A tyrosine on one helix of the target, a DUF6673 family protein from Clostridia, met the starting nanobody in two ways: by contact with a side chain and by a hydrogen bond to the backbone. All structures and outcomes described here were computational predictions, and none was tested experimentally.

Target sequence (possibly a single domain): MIINLNGVELDFDMTNVDFYEKYMENADDLDVAMNTELTDTEKEDYRKVVELFRDRCVAMKGFLDKLFGEGTGETVCGVKDDVEVCLDVYVAMCEGVAHDAQRLKKKFPGMNRAQRRAEKSK

Starting nanobody: QVQLQESGGGLVQAGGSLRLSCAASAAASKNNLMGWYRQAPGKERAAAAAAFSGGSQRAADSVKGRFTISRDNAKNTVYLQMNSLKPEDTAVYYCAALKLGRNPELYWGQGTQVTVSS

Backbone model:
Amino acid sequence: MIINLNGVELDFDMTNVDFYEKYMENADDLDVAMNTELTDTEKEDYRKVVELFRDRCVAMKGFLDKLFGEGTGETVCGVKDDVEVCLDVYVAMCEGVAHDAQRLKKKFPGMNRAQRRAEKSK
Amino acid sequence: QVQLQESGGGLVQAGGSLRLSCAASAAASKNNLMGWYRQAPGKERAAAAAAFSGGSQRAADSVKGRFTISRDNAKNTVYLQMNSLKPEDTAVYYCAALKLGRNPELYWGQGTQVTVSS
């Protein structure tokens, strides 16, 4: 399915086995970066905050580059390491992927997500 | 099973305030992002405000400074404080839960009507 990320249309072809494998192989590092939370003590150290924000931006851009080709992350997220932009892109991507999973569930009632994706690619 | 139930909608005069509540099942409280979408008549459903499980918050530009979201993970509840309401805020407000990550999932409540009169 096509997801629009900051005006860039990207085909998250989740029923294509090769694309799905590439997505899953790279998704864990992105998930760790985006869902790491600092403790209250760590939040007082600006260096830890900066490191986390940079890690999130690098992870989001790197994920897009790995899936869609070098330069895609910069085109979608911009040249700057703006954590607000990169987080918005991550949320928009997750929303789009979740909507596609819901669409497949409606098309193939009673099947789990992996089975529904495999059935679509037949 | 993820379940979401909105409450607190109603009719209010422009300039007034409302507080929406979303009671969520324990399964819903595991989601990284919980928040409020709204759908005005003849328009698409759009995000209004969201709260991350770690306490970070985001609001759409159209409601920044007027709407405040809070999330109580211990009570599995999300609140939307809406101040300085305008007629253009008239919409059905939906509680939503988005599981972020490699297998994201999105769930909706039934919606609560907010009507802002002149």

Numbering runs sequentially along each chain and follows no antibody scheme. The tyrosine was target Y90, which lay with V91 and C94 beneath the nanobody's CDR3 loop. Each candidate introduced substitutions into the running best, initially the starting design, and was compared with it.

## Candidate 1: L100F

Binder L100, in CDR3, rested against target Y90, V91 and C94. With phenylalanine there, the candidate scored level with the running best and was not adopted. The ring reached target Y23, A27, L30, D31, F63 and M93 while keeping Y90 and C94. However, the pose shifted and binder G101 and R102 lost their backbone hydrogen bonds, which may have offset the extra packing.

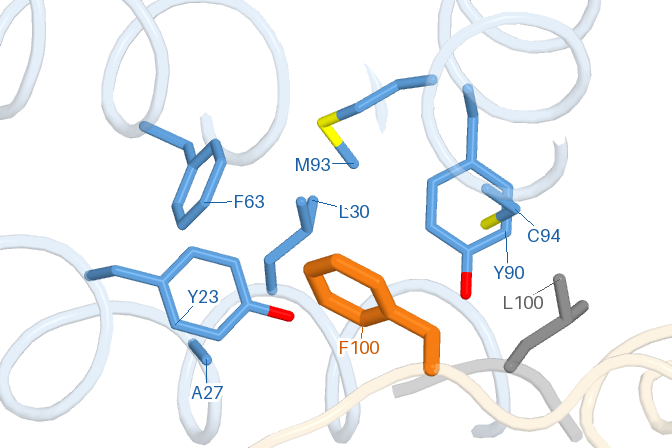
L100F near target Y23, F63, Y90 and M93, with the old side chain gray, the new one orange and target residues blue. Here and below, any dashes link polar atoms that lie close in one sampled model; the text follows the consensus of the predictions, so the two can differ.

## Candidate 2: L98K

L98K replaced a CDR3 leucine that lay against target C94 and E95. The candidate scored far below the running best, and no reliable pose emerged. Although E95 offered an opposite charge, the position probably needed leucine's branched, nonpolar surface.

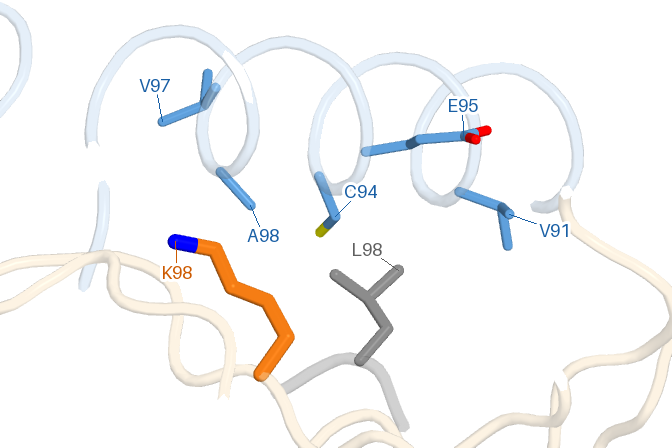
L98K beside target V91, C94, E95 and A98.

## Candidate 3: N32Q+P104L+E105I+L106Y

In CDR1, binder N32 hydrogen-bonded to target N35. In CDR3, P104 covered target C94, V97 and A98, E105 grazed A98, and the backbone of L106 bonded to target Q102. Replacing all four was predicted to destabilize the complex severely. The nanobody could not be placed with confidence, and no single substitution could be blamed.

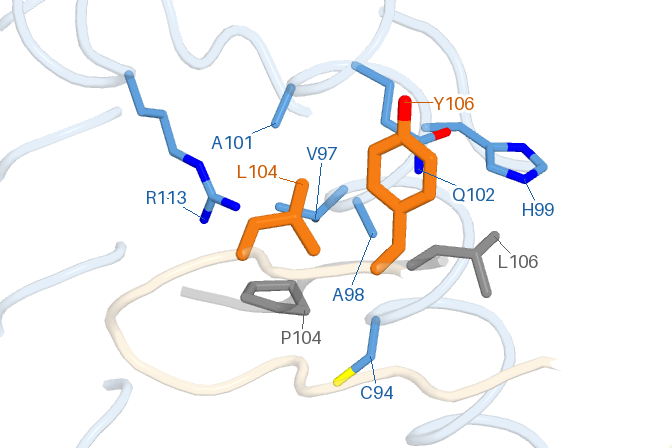
P104L and L106Y, overlaid on the earlier pose, near target V97, A98 and Q102.

## Candidate 4: G101Y

Binder G101, in CDR3, hydrogen-bonded to target Y90 through its backbone. Tyrosine at this position was predicted to weaken binding. The ring merely brushed target D31, the bond to Y90 passed to binder L100, and binder R102 lost its contacts with target Y23 and A27. A side chain here seemed to disturb the loop for little return.

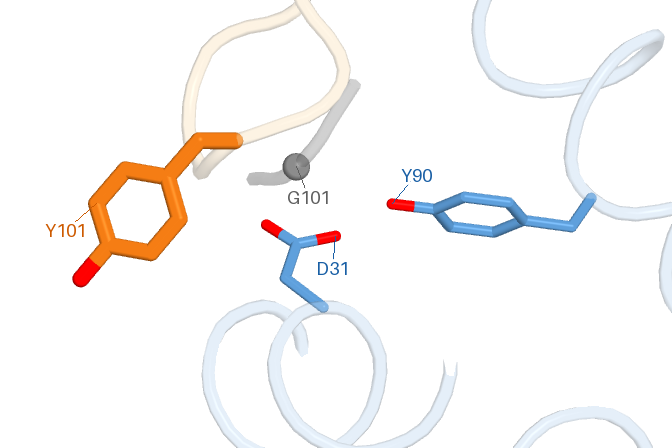
G101Y with target D31 and Y90.

## Candidate 5: L100Y

L100Y put tyrosine in place of the leucine touching target Y90, V91 and C94. This candidate scored below the running best. The tyrosine contacted target N35, Y90 and C94, missing the largely nonpolar pocket that phenylalanine had reached. Its hydroxyl may have been too costly to bury there.

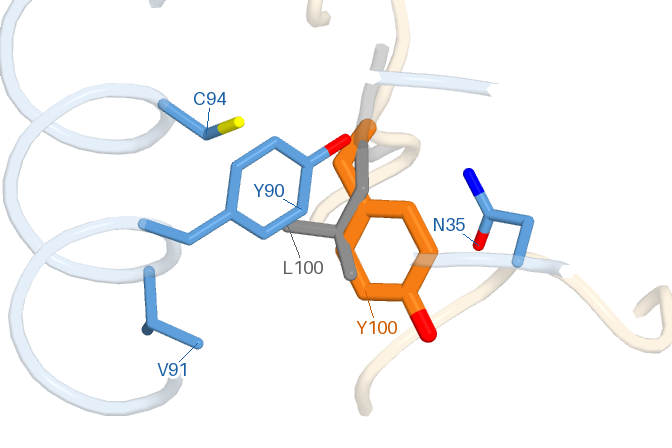
L100Y among target N35, Y90, V91 and C94.

## Candidate 6: L98E+G101R+E105L+L106S

These substitutions all fell in CDR3, where L98 touched target C94 and E95, E105 skimmed A98, and the backbones of G101 and L106 bonded to target Y90 and Q102, respectively. A large loss of binding strength was predicted, with no dependable pose. A glutamate beside target E95 may have been repelled, but its effect was not isolated.

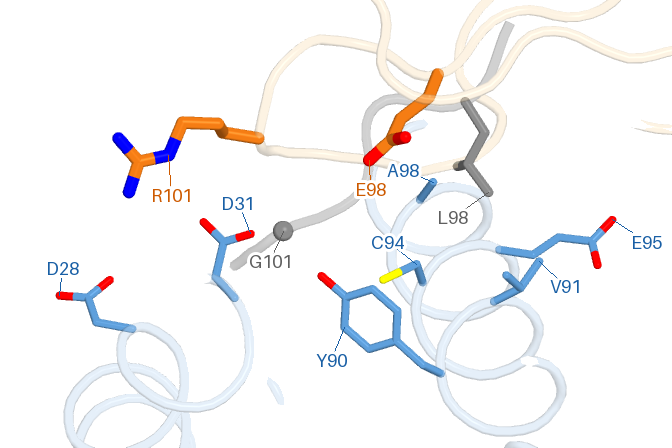
G101R and L98E, overlaid on the earlier pose, near target D31, Y90, C94 and E95.

## Candidate 7: G101R

Arginine alone now replaced the glycine whose backbone bonded to target Y90. The substitution was predicted to destabilize the complex greatly and left the pose unresolved. As with tyrosine, the loop may have needed glycine's small size or backbone freedom. G101R by itself could therefore have accounted for the preceding result.

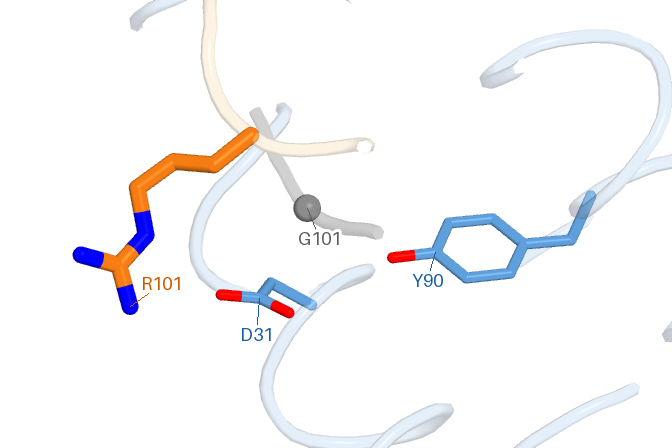
G101R, overlaid on the earlier pose, with target D31 and Y90.

## Candidate 8: G54T+L100Y+G101R+R102H

Binder G54, in CDR2, scarcely reached target E37, while L100 and G101 both engaged target Y90. Binder R102 lay across target M24, A27 and D28, with a salt bridge to D28 and a backbone bond to Y23. The combination scored far below the running best and gave no trustworthy pose. Because L100Y and G101R had each been unfavorable alone, it revealed little about the other two.

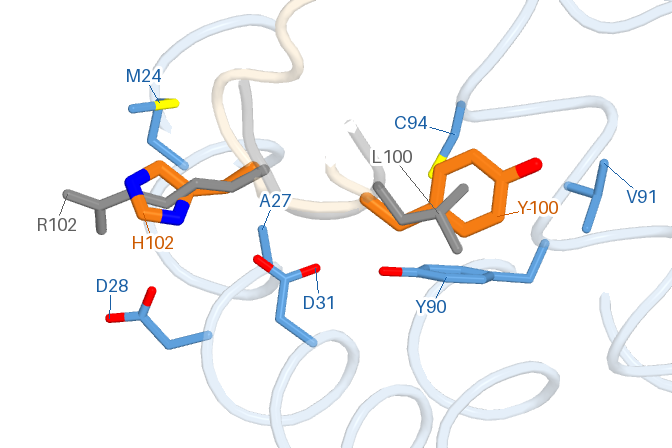
R102H and L100Y near target M24, D28, Y90 and C94.

## Candidate 9: P104V

Binder P104 sat on target C94, V97 and A98. Weaker binding was predicted when it became valine. The new residue exchanged C94 for target Y23 as the pose shifted; binder E105 gained a salt bridge to target K105, but binder R102 lost its bond to Y23. Proline's rigidity had probably helped to hold the loop in shape.

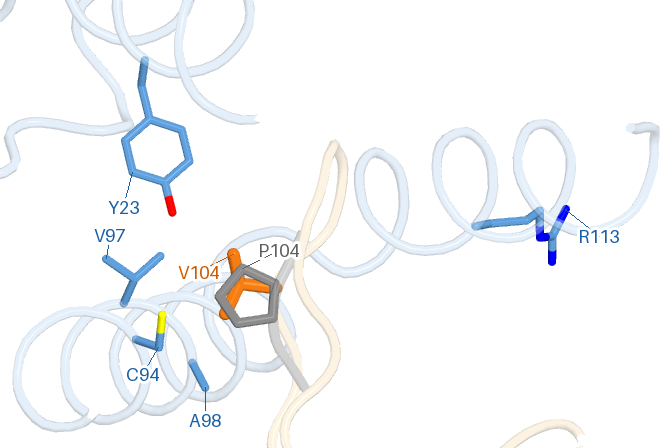
P104V beside target Y23, C94, V97 and A98.

## Candidate 10: F52L+G54D+S56F+E105D

In CDR2, binder F52 contacted target L87 and V91, G54 grazed target E37, and S56 had no consistent partner. In CDR3, E105 only brushed target A98. Together, the four substitutions were predicted to strengthen binding, and the candidate became the running best.

In a shifted pose, binder L52 lay against target L87 and Y90, and binder F56 against L87. Binder D54 formed a salt bridge with target R56, and binder D105 another with target K105. The added charge pairs and nonpolar cover plausibly outweighed the backbone bonds lost by binder G101 and R102, although no substitution could be credited individually.

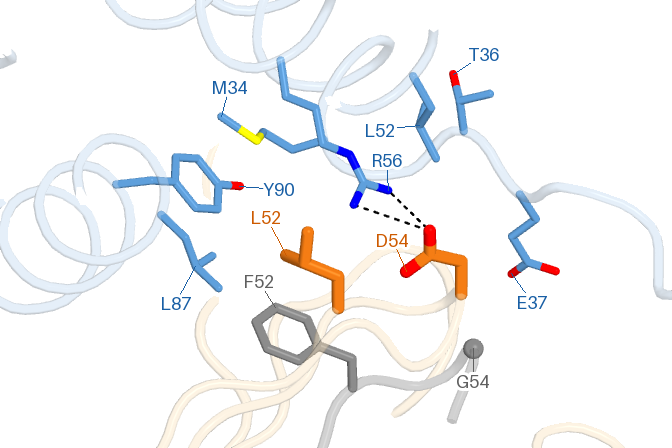
F52L and G54D near target E37, R56, L87 and Y90.

## Candidate 11: R102K

In the new running best, binder R102 touched target M24, D28 and A118 and hydrogen-bonded to the A118 backbone. The lysine candidate scored above it and was carried forward. K102 kept the same three neighbors but traded that hydrogen bond for a salt bridge with D28. In this pose, the shorter side chain apparently placed its charge better.

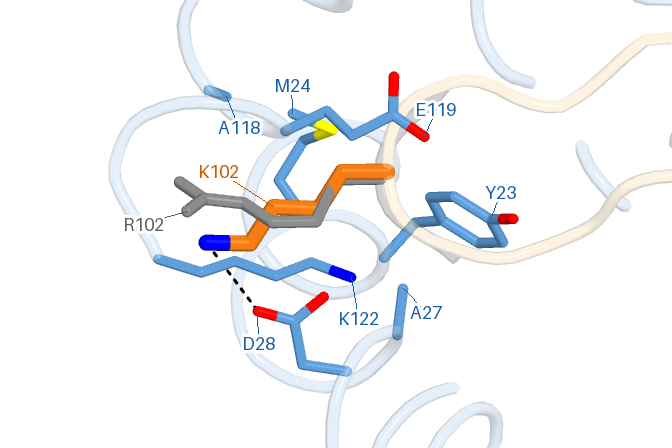
R102K among target M24, D28 and A118.

## Candidate 12: G101I

The backbone of binder G101 was by now bonded to target Y23. Isoleucine here was predicted to weaken binding sharply. It kept that bond, added one to target D31 and packed against target A27, D31 and M93. Yet the pose moved: binder Y37 lost its hydrogen bond to target E95, L98 its contact with E95, and K99 its salt bridge to target E119. Accommodating a side chain again seemed to cost contacts elsewhere.

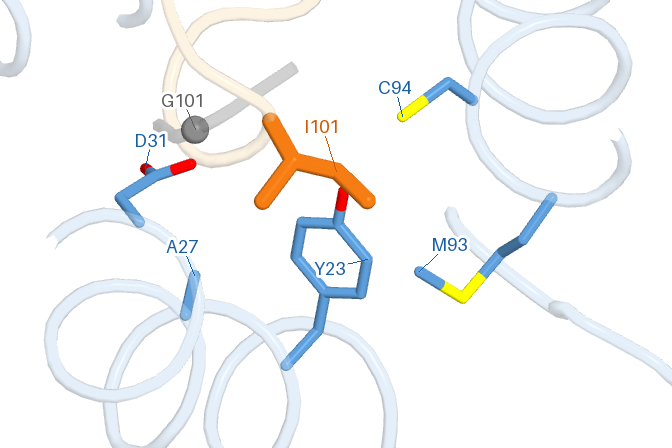
G101I with target Y23, A27, D31 and M93.

## Candidate 13: L100F

Phenylalanine was tried again at binder position 100, where leucine now touched target Y90, C94 and V97. The substitution was predicted to stabilize the complex and joined the running best. The ring occupied the pocket lined by target Y23, A27, L30, D31, F63, Y90, M93 and C94, while CDR2 gained contacts with target M34, E37 and R56. Unlike in candidate 1, the pose held and no backbone bonds were sacrificed, which probably let the packing pay off.

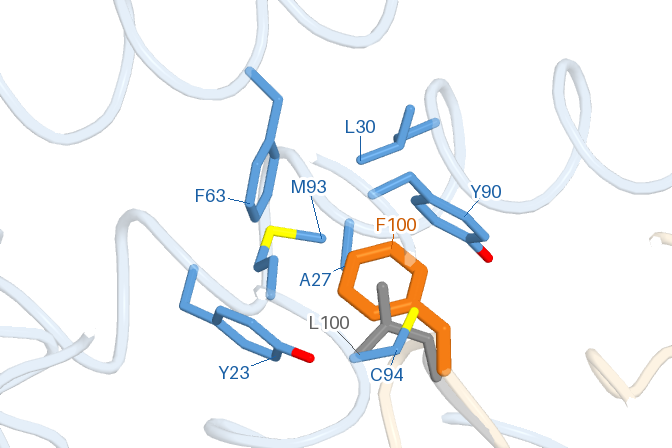
L100F among target Y23, L30, F63, Y90 and M93.

## Candidate 14: L106V

Binder L106, late in CDR3, rested on target A98 and bonded through its backbone to target Q102. With valine, the candidate scored below the running best. V106 touched both residues but lacked the hydrogen bond, and CDR2 lost its recently gained contacts. Branching close to the backbone may have hindered the bond to Q102.

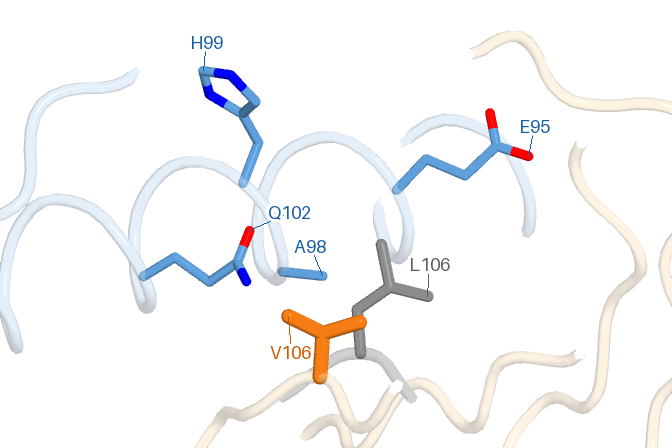
L106V beside target A98, H99 and Q102.

## Candidate 15: L98Y

L98Y enlarged the binder residue lying against target C94 and E95. The complex was predicted to be far less stable. Tyrosine kept both neighbors, while binder L52 lost target M34 and the salt bridge to target E84 passed from binder R58 to K64. These modest changes did not explain so large a drop.

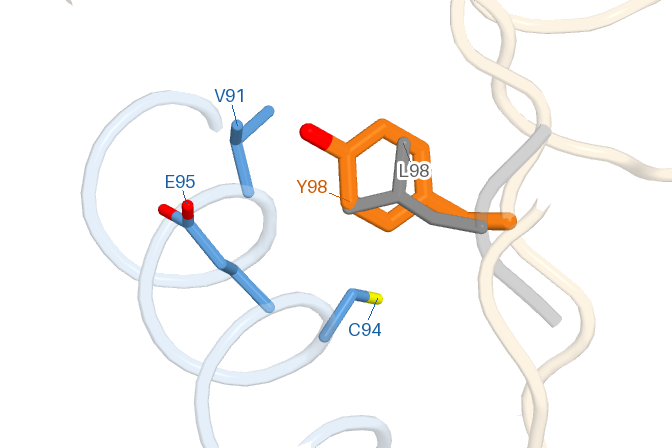
L98Y with target V91, C94 and E95.

## Candidate 16: L33F+L52P+R58E+P104T

Binder L33, in CDR1, covered target Y90, V91 and C94, and binder L52 touched target M34, R56, L87 and Y90. Binder R58 formed salt bridges with target E84 and D88, while P104 contacted target V97, A101 and K105. Changing all four was predicted to weaken binding drastically, and no credible pose remained. Charge reversal beside two acidic residues was a plausible cause, as was the exchange of prolines, but neither was isolated.

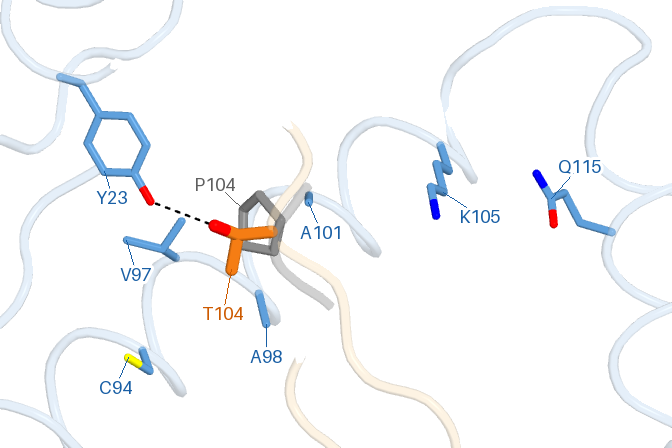
P104T near target V97, A101 and K105.

## What the predictions favored

The overall best was candidate 13, carrying F52L+G54D+S56F+L100F+R102K+E105D. It scored far above the starting design, and its interface was predicted with confidence.

Final nanobody: QVQLQESGGGLVQAGGSLRLSCAASAAASKNNLMGWYRQAPGKERAAAAAALSDGFQRAADSVKGRFTISRDNAKNTVYLQMNSLKPEDTAVYYCAALKFGKNPDLYWGQGTQVTVSS

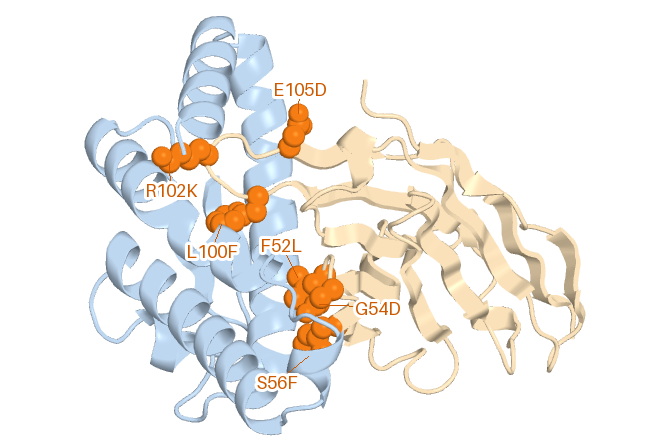
The final complex, with the target pale blue, the binder pale orange and the side chains that differ from the start as orange spheres.

The predictions favored a nonpolar center. Binder F100 filled the pocket beside target Y90, though its benefit appeared only after other substitutions. Binder L33 and L98 covered target C94, while binder L52 and F56 covered target L87.

Around this center, the best model paired opposite charges: binder K102 with target D28, R58 with target E84 and D88, K99 with target E119, D54 with target R56, and D105 with target K105. Framework Y37 added a hydrogen bond to target E95. Several of these pairings were never varied alone.

In CDR3, the predictions favored keeping glycine at 101, proline at 104 and leucine at 98 and 106. They argued against tyrosine at 100, lysine or tyrosine at 98, valine at 104 or 106, and every side chain tried at 101, even one that added contacts of its own.